The target was a protein acetyllysine N-acetyltransferase from the Terrabacteria group, possibly a single domain of it, with the sequence: MVISDPVEAAEELARAMRGRRTLAITGAGVSTDSGLPDYRGQGTTEKPSITYDMFVADPMWQRWVWQRNHETWRQFEALKPSGAHVAIARLEEAGAVTGVATQNIDGLHTKAGSRSVWELHGSFARVHCLDCGARFPRGEYAAYLEALNPGWPQYDRDPAVLATADRAEAEASTFRVAPCPVCGGLVKPDVVFFGESLPTSMGDAMGAARDCEVALVAGSSLVVSTGMWIVRQAYAAGATLAIINYGPTAADPLADIRIDAGVSPTLSALADLL

The starting design was a 72-residue minibinder of three helices: DYFDVYMFIMYQIARYVENNYDEPISEEQEEEIYDLVEDSVEEAYDKGLVKNKEEKKKLTEELIEIIKELLQ

Structure prediction before any mutation:
């Protein structure tokens, strides 16, 4: 049975979740109302983005990554959580959701007030030093970059991890990369690059999936996705599976509750009931 | 072990597909991708061809090229 009314859906979800541990699992569909431009290619479009090895090995690519990320920081800093992000944070505050595992790198769950967030692909909202392991907010590092590159222009375009690596731009770059303020070492965005090892958040999310009694998927088709691995783990552990998504998902055959309705209105109604 | 190798490679492929294809992938295409990756990783692992990070990355890149053709 597929529910298409957000209020009816919220009532069904509340009955399934009350008194039980729920893990939220989210994808791009929770961020569609936040204004993030669609950067991804189409069909057979080749998109050779920066790799982990390129970044680590070559100061030219280090400069290009940070120039590109600095130039696009204002648009990310300005992003606001959607109703879905806010509702999930409210559900956590109420004790109805234990945490959220997300495919998204936009940092909007944390910005909405969620505390237990497992970012399966990393996050634009944080950086870390590869030499000493120091971690700090992206906004703090942005201030260091601005001090070294005063008045550097801003653009509405893809950040480095989502952009085609541009050798000509990289070779021409005069951007000054800020060293780690703790040790002087190389700072990297917390976003997982191609070829980089799985983040520890992936293992943590798998553990949360084994412990949850309800797995609540919101805004992901789960097709060839890391979110599907979290779903499979929860399902194998006996969790009730609930899915909120416009259109089909890869996990529909496993769903105990299937909701084909807007993610934000459904989750907002649920948060009002719990 | 085999599971660690499979997860590393499949993670890279899932990230590639998510980042480079906006259109919904058909159930047939999804099944083909999973079958391809499982078969290729099992064979390479059994032959000792994915012992280190560089070998895993090489196989991943080869699989990506095949997947591009499947998704044309």
């Amino acid at each position: 049975m597929v529910i298409s009314d957000p209020v009816e859906a919220a009532e069904e979800l509340a009955r399934a979740m009350r008194g039980r541990r729920t893990l939220a699992i989210t994808g791009a569909g929770v961020s569609t109302d936040s204004g993030l431009p669609d950067y991804r290619g189409q069909g057979t479009t080749e998109k050779p983005s920066i790799t982990y090895d390129m970044f680590v090995a070559d100061p030219m690519w280090q400069r290009w990554v940070w120039q590109r990320n600095h130039e696009t920081w204002r648009q990310f800093e300005a992003l606001k959580p959607s109703g879905a992000h806010v509702a999930i944070a409210r559900l956590e505050e109420a004790g109805a959701v234990t945490g959220v595992a997300t495919q998204n790198i936009d940092g909007l769950h944390t910005k909405a007030g969620s505390r237990s967030v497992w970012e399966l692909h990393g996050s634009f909202a944080r950086v870390h030093c590869l030499d000493c392991g120091a971690r700090f907010p992206r906004g703090e590092y942005a201030a260091y970059l601005e001090a070294l590159n005063p008045g550097w222009p801003q653009y509405d375009r893809d950040p480095a991890v989502l952009a085609t690596a541009d050798r000509a731009e990289a070779e021409a770059s005069t951007f000054r990369v800020a060293p780690c303020p703790v040790c002087g070492g190389l700072v990297k965005p917390d976003v997982v690059f191609f070829g980089e090892s799985l983040p520890t958040s992936m293992g943590d999310a798998m553990g949360a999936a084994r412990d949850c009694e309800v797995a609540l998927v919101a805004g992901s088709s789960l097709v060839v996705s890391t979110g599907m691995w979290i779903v499979r783990q929860a399902y194998a552990a006996g969790a009730t599976l609930a899915i909120i998504n416009y259109g089909p998902t890869a996990a529909d055959p496993l769903a105990d509750i299937r909701i084909d309705a807007g993610v934000s209105p459904t989750l907002s109604a649920l948060a009002d009931l719990l | 072990d085999y599971f660690d190798v499979y997860m590393f490679i499949m993670y890279q492929i899932a990230r590639y597909v998510e980042n480079n294809y906006d259109e919904p992938i058909s159930e047939e295409q999804e099944e083909e991708i999973y079958d391809l990756v499982e078969d290729s990783v099992e064979e390479a692992y059994d032959k000792g061809l994915v012992k280190n990070k560089e070998e895993k990355k090489k196989l991943t890149e080869e699989l990506i090229e095949i997947i591009k053709e499947l998704l044309q």

The site combined loops and helices of the target. It included His121, a loop from Val192 to Pro199, and a largely nonpolar stretch from Val223 to Trp229, with Arg232 nearby. Each mutant was made from the best design so far, termed the reference, and compared with it. All structures, and all effects of swaps on binding, were computed rather than measured.

With Asp1→Gly in place, the binder was predicted to bind far better. Neither residue made steady contact with the target from this terminal loop position, so local contacts did not explain the gain. The binder shifted, bringing its Ala14, Tyr16 and Glu23 against the target's Thr226, Phe194 and Ser221, respectively, while its Ile25 left the target's Val223. This mutant became the reference.

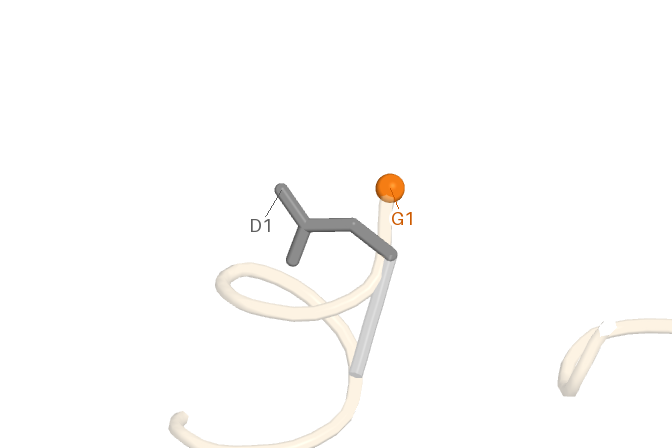
Asp1→Gly, with the old side chain gray and the new orange; target residues, blue in close-ups, were too distant to draw here. Only one of the repeated predictions is pictured each time, with dashes for its possible hydrogen bonds; only those that persist from model to model count as bonds in the text.

Introducing Gln12→Asn, Tyr34→Phe and Glu55→Gln, one in each helix, greatly lowered the predicted affinity. Gln12 had rested on the target's Phe194 and Gly195 and hydrogen-bonded to its backbone at Gly195 and Glu196, whereas the other two positions had no steady partner. The mutant could not be placed reliably on the target, leaving the cause unresolved, and it was discarded.

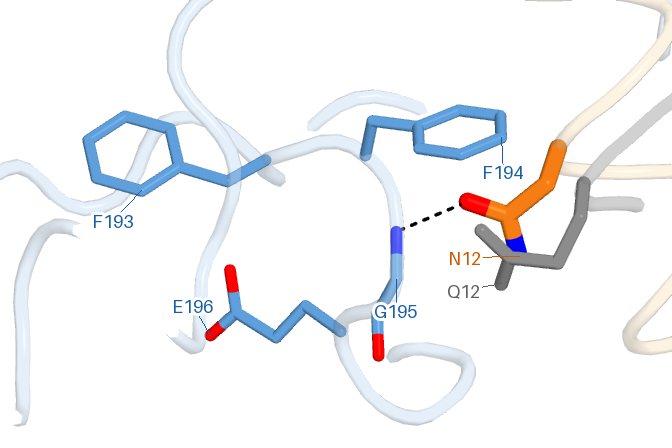
Gln12→Asn beside target residues Phe193, Phe194, Gly195 and Glu196.

Modeling suggested that, upon Ala14→Leu, Arg15→Val and Ile66→Leu, the binder lost much affinity. In the first helix, Leu14 added the target's Val224 and Trp229 to alanine's partners, Ser225 and Thr226. Val15 still touched the target's His121 but lacked arginine's hydrogen bond to the Val192 backbone. In the third helix, Leu66 settled against the target's Arg232. The added packing did not account for the loss, no single swap could be blamed, and the reference stood.

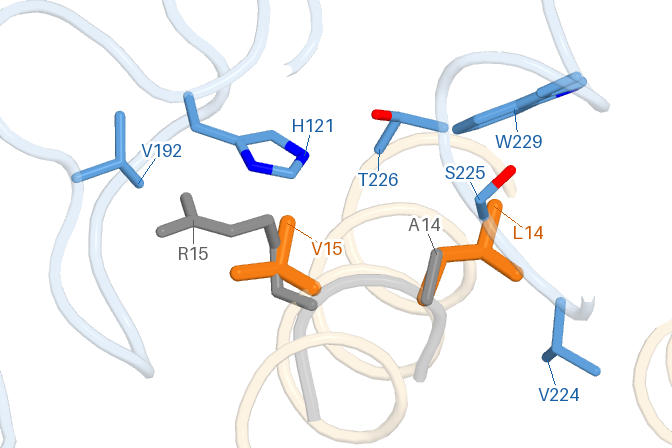
Ala14→Leu and Arg15→Val among target residues His121, Val192, Val224 to Thr226 and Trp229.

With Glu30→Val in its second helix, the binder was expected to bind far worse. Glu30 had no steady partner in the reference, and the mutant had no dependable docked position, so contacts offered no explanation. Valine generally suits helices less well than glutamate, which may have contributed. Glutamate was retained.

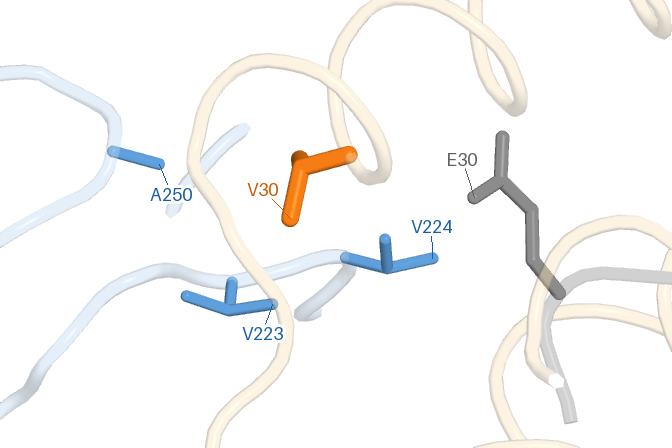
Glu30→Val, overlaid on the earlier design's pose, with target residues Val223, Val224 and Ala250.

Introducing Ala14→Met, Glu18→Asp and Leu71→Met sharply reduced the computed affinity. Met14 reached the same target residues as leucine had. Asp18, also in the first helix, kept a backbone hydrogen bond to the target's Arg40 and added a bond to its Gln103 and contact with its His121. Near the binder's end, Met71 lay on the target's Val224, as Leu71 had. The pose shifted and the binder's Tyr11 left the target's Met202, but the local contacts revealed no clear defect. None of these swaps was kept.

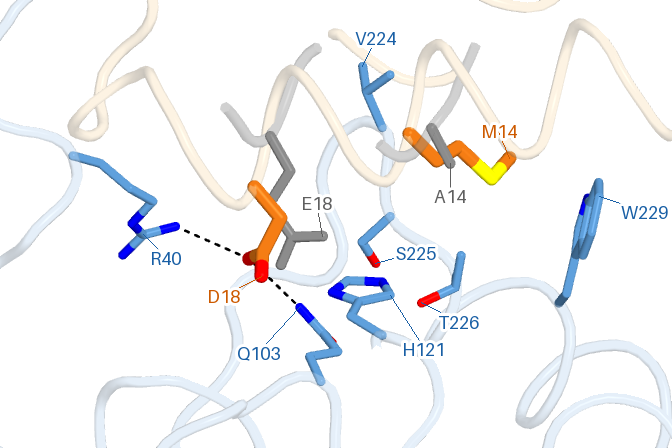
Ala14→Met and Glu18→Asp with target residues including Arg40, Gln103, His121 and Trp229.

Modeling indicated that, upon Ala14→Leu, Glu27→Phe and Tyr34→Phe, the binder gained affinity. In a shifted pose, Leu14 again added the target's Val224 and Trp229 to its partners. Two previously unengaged positions of the second helix joined the interface: Phe27 met the target's Pro253 and Leu254, and Phe34 its Met228, Trp229 and Arg232. Wider burial of nonpolar surface probably helped, although Leu14 and Phe34 had each appeared in a poorer mutant and no swap could be credited alone. All three were carried forward.

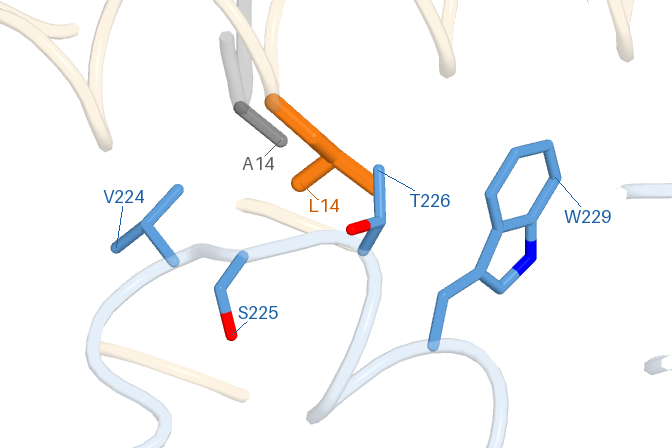
Ala14→Leu against target residues Val224, Ser225, Thr226 and Trp229.

With Arg15→Leu, Asn19→Gln and Glu43→Asp in place, the binder was predicted to bind better. Leu15 gave up arginine's hydrogen bond to the target's Val192 backbone but stayed against its His121, suggesting that the bond was dispensable. Binder positions 19 and 43 had no steady contacts before or after. The binder's Glu18 now packed against the target's Gln103 and His121, perhaps reflecting a closer fit of the first helix. This mutant became the reference, with all three swaps.

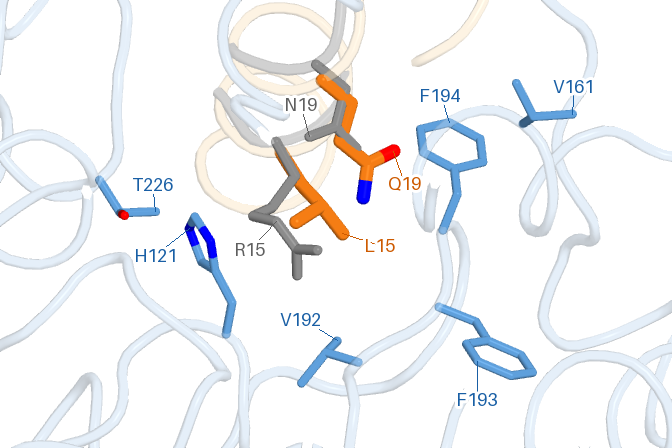
Arg15→Leu and Asn19→Gln with target residues including His121, Val192 and Phe194.

Introducing Glu61→Leu into the third helix lowered the modeled affinity. Neither side chain engaged the target steadily, so the leucine added nonpolar surface with no target partner to cover it. Contacts changed elsewhere, with the binder's Tyr6 leaving the target's Trp229, but their link to the swap was unclear. The reference was unchanged.

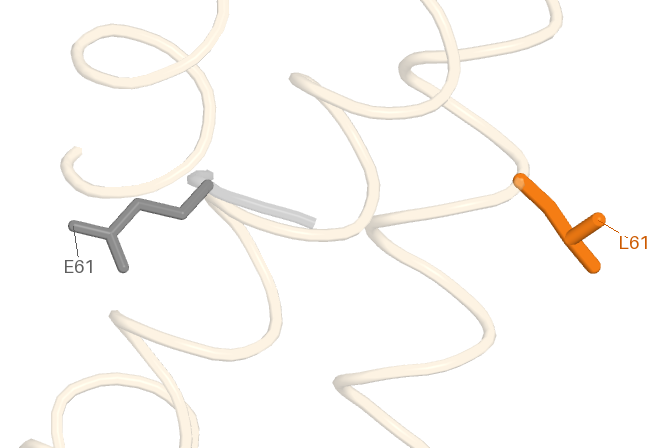
Glu61→Leu, with the old binder overlaid on the new pose and no target residue near enough to draw.

Modeling suggested that, upon Gln12→Asn, Tyr16→Trp and Ile67→Val, the binder lost affinity. Asn12 preserved the hydrogen bonds to the target's Gly195 and Glu196 and also touched its Phe194. Trp16 kept tyrosine's contact with that Phe194 and reached the target's Pro48, while binder position 67 remained unengaged. However, the pose shifted, and the binder's Glu18 lost its hydrogen bond to the target's His121 while pairing with its Arg40. This rearrangement may have outweighed the new packing, and the swaps were dropped.

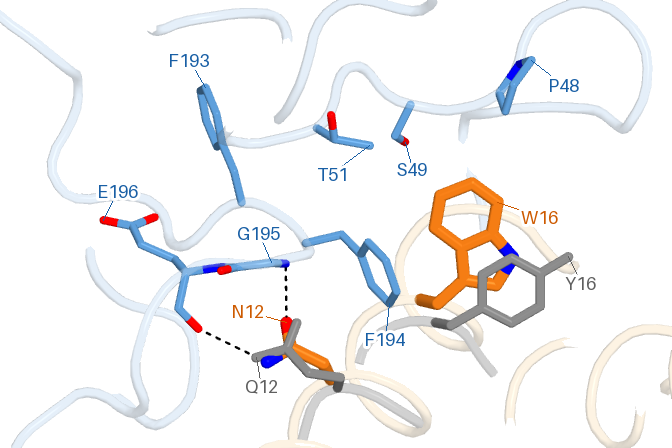
Gln12→Asn and Tyr16→Trp with target residues including Pro48 and Phe193 to Glu196.

With Phe3→Tyr, Gln12→Asn and Ile33→Val in place, the binder was expected to bind much worse. Position 3 stayed clear of the target, and Asn12 again held the backbone hydrogen bonds. In the second helix, Val33, one carbon smaller than isoleucine, no longer reached the target's Val224. That gap plausibly contributed, though its effect was not isolated. The mutant was set aside.

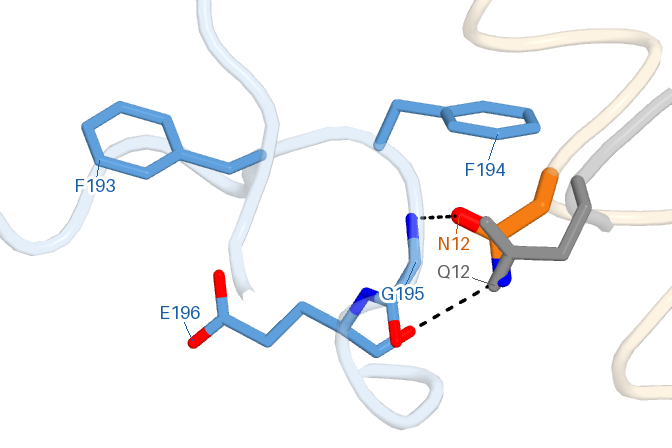
Gln12→Asn alongside the target loop from Phe193 to Glu196.

Introducing Ile13→Val, Ile25→Pro and Glu30→Val greatly lowered the predicted affinity. Position 13 had no steady target contact in either form. In the binder's loop, Pro25 only grazed the target's Val223, on which isoleucine had rested. In this reference, Glu30 lay against the target's Val223, Val224, Met228 and Ala250 and hydrogen-bonded to the Val224 backbone, whereas the short, nonpolar valine did none of this. Loosening this patch probably accounted for the loss, and the reference stood.

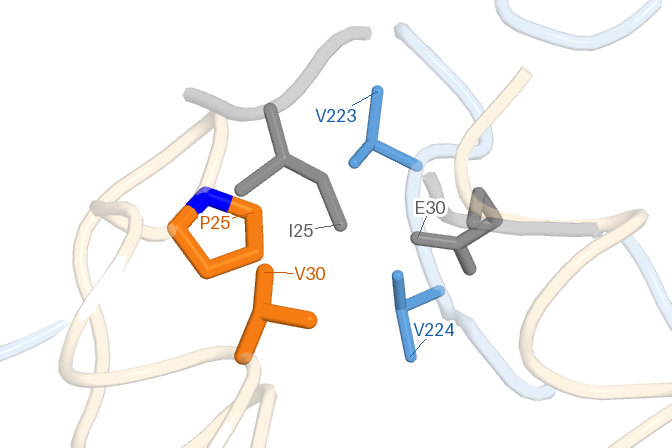
Glu30→Val and Ile25→Pro near target residues Val223 and Val224, with the old binder overlaid on the new pose.

Modeling indicated that, upon Gln12→Asn alone, the binder lost affinity. Asparagine still bonded to the target's Gly195 and Glu196 backbone and added contact with its Phe194. Yet the pose shifted, parting the binder's Tyr6 from the target's Trp229 and breaking the hydrogen bond between the binder's Glu18 and the target's His121. Being one methylene shorter, asparagine may have kept its own bonds at the expense of fit elsewhere. Glutamine stayed.

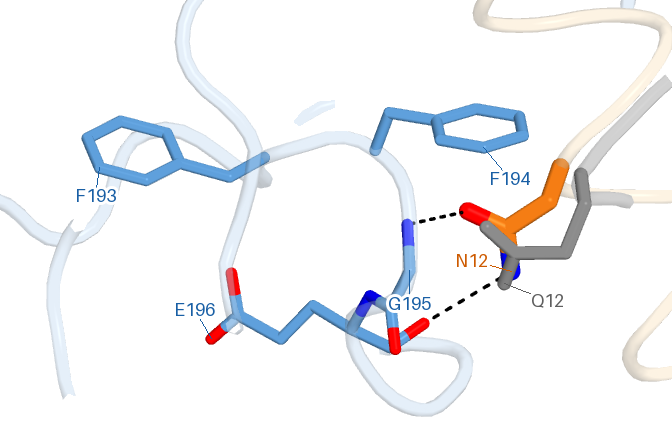
Gln12→Asn with target residues Phe193, Phe194, Gly195 and Glu196.

With Phe8→Ser, Leu14→Ser and Glu30→Met in place, the binder was predicted to bind worse. Ser8 lost phenylalanine's contact with the target's Ser197. Ser14 hydrogen-bonded to the target's Trp229 but lacked leucine's packing against that ring and against Val224. Met30 retained none of glutamate's contacts, and the pose shifted. The new polar bond apparently could not repay the combined losses, and the swaps were not kept.

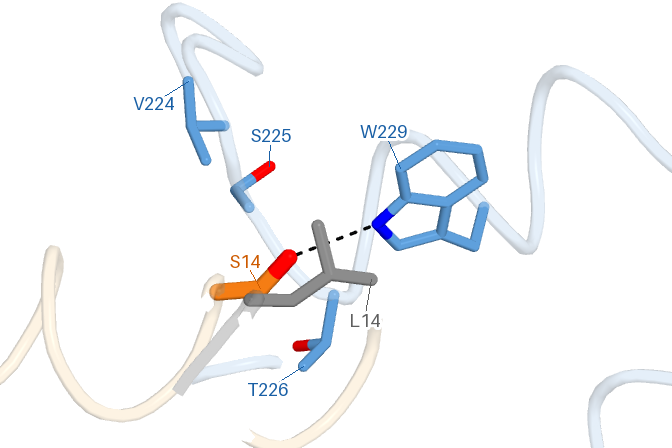
Leu14→Ser facing target residues Val224, Ser225, Thr226 and Trp229.

Introducing Leu15→Arg, Tyr21→Phe and Phe34→Tyr sharply lowered the computed affinity. Arg15 stayed on the target's His121, touched its Phe194 and recovered the bond to its Val192 backbone. In the loop, Phe21 lost only a glancing contact with the target's Gly43 and Thr44. In the shifted pose, Tyr34 left the target's Met228, Trp229 and Arg232, possibly because its hydroxyl was costly to bury. These effects could not be separated, and the mutant was discarded.

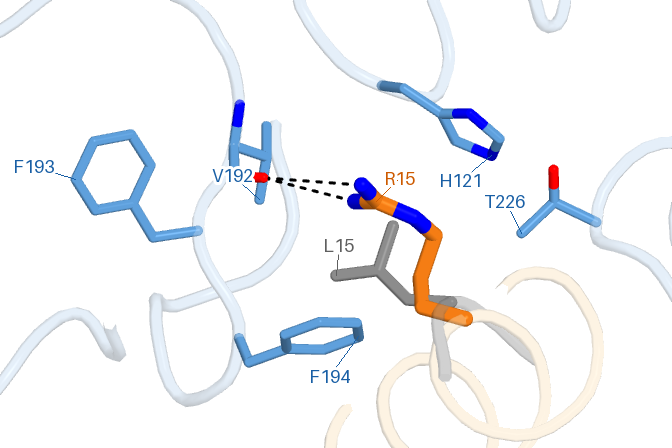
Leu15→Arg among target residues His121, Val192 to Phe194 and Thr226.

The best design overall carried Asp1→Gly, Ala14→Leu, Arg15→Leu, Asn19→Gln, Glu27→Phe, Tyr34→Phe and Glu43→Asp. It had a confidently modeled interface and was predicted to bind far better than the starting design. Its sequence was: GYFDVYMFIMYQILLYVEQNYDEPISFEQEEEIFDLVEDSVEDAYDKGLVKNKEEKKKLTEELIEIIKELLQ

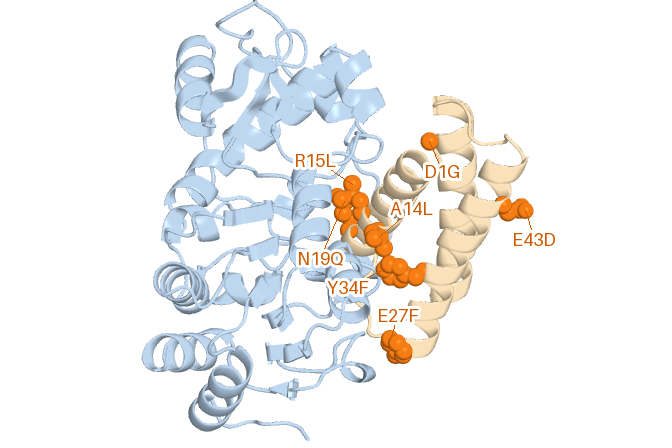
The whole final complex, with the target pale blue, the binder pale orange and side chains differing from the start as orange spheres.

Taken together, the predictions favored a binder that surrounded the target's Trp229 and neighboring surface with bulky, largely nonpolar side chains. The first helix supplied Tyr6, Met7, Met10, Tyr11 and Leu14, and set Leu15 against the target's His121. The second helix placed Phe34 on that same tryptophan, Ile33 on the target's Val224, and Phe27 on its Pro253 and Leu254. Support for these choices came from contacts and combined swaps, whereas Gly1 was favored on its own, for unexplained reasons.

The predictions also favored polar side chains with sufficient reach: Gln12 for the target's Gly195 and Glu196 backbone, Glu18 for its Gln103 and His121, and Glu30 for its Val224 backbone. Single swaps argued against asparagine at binder position 12, valine at 30 and leucine at 61. Combined swaps cautioned, less firmly, against serine at 8 and 14, aspartate at 18, proline at 25, valine at 33 and a return to tyrosine at 34. Added contact at one position did not reliably improve predicted binding when contacts elsewhere were lost.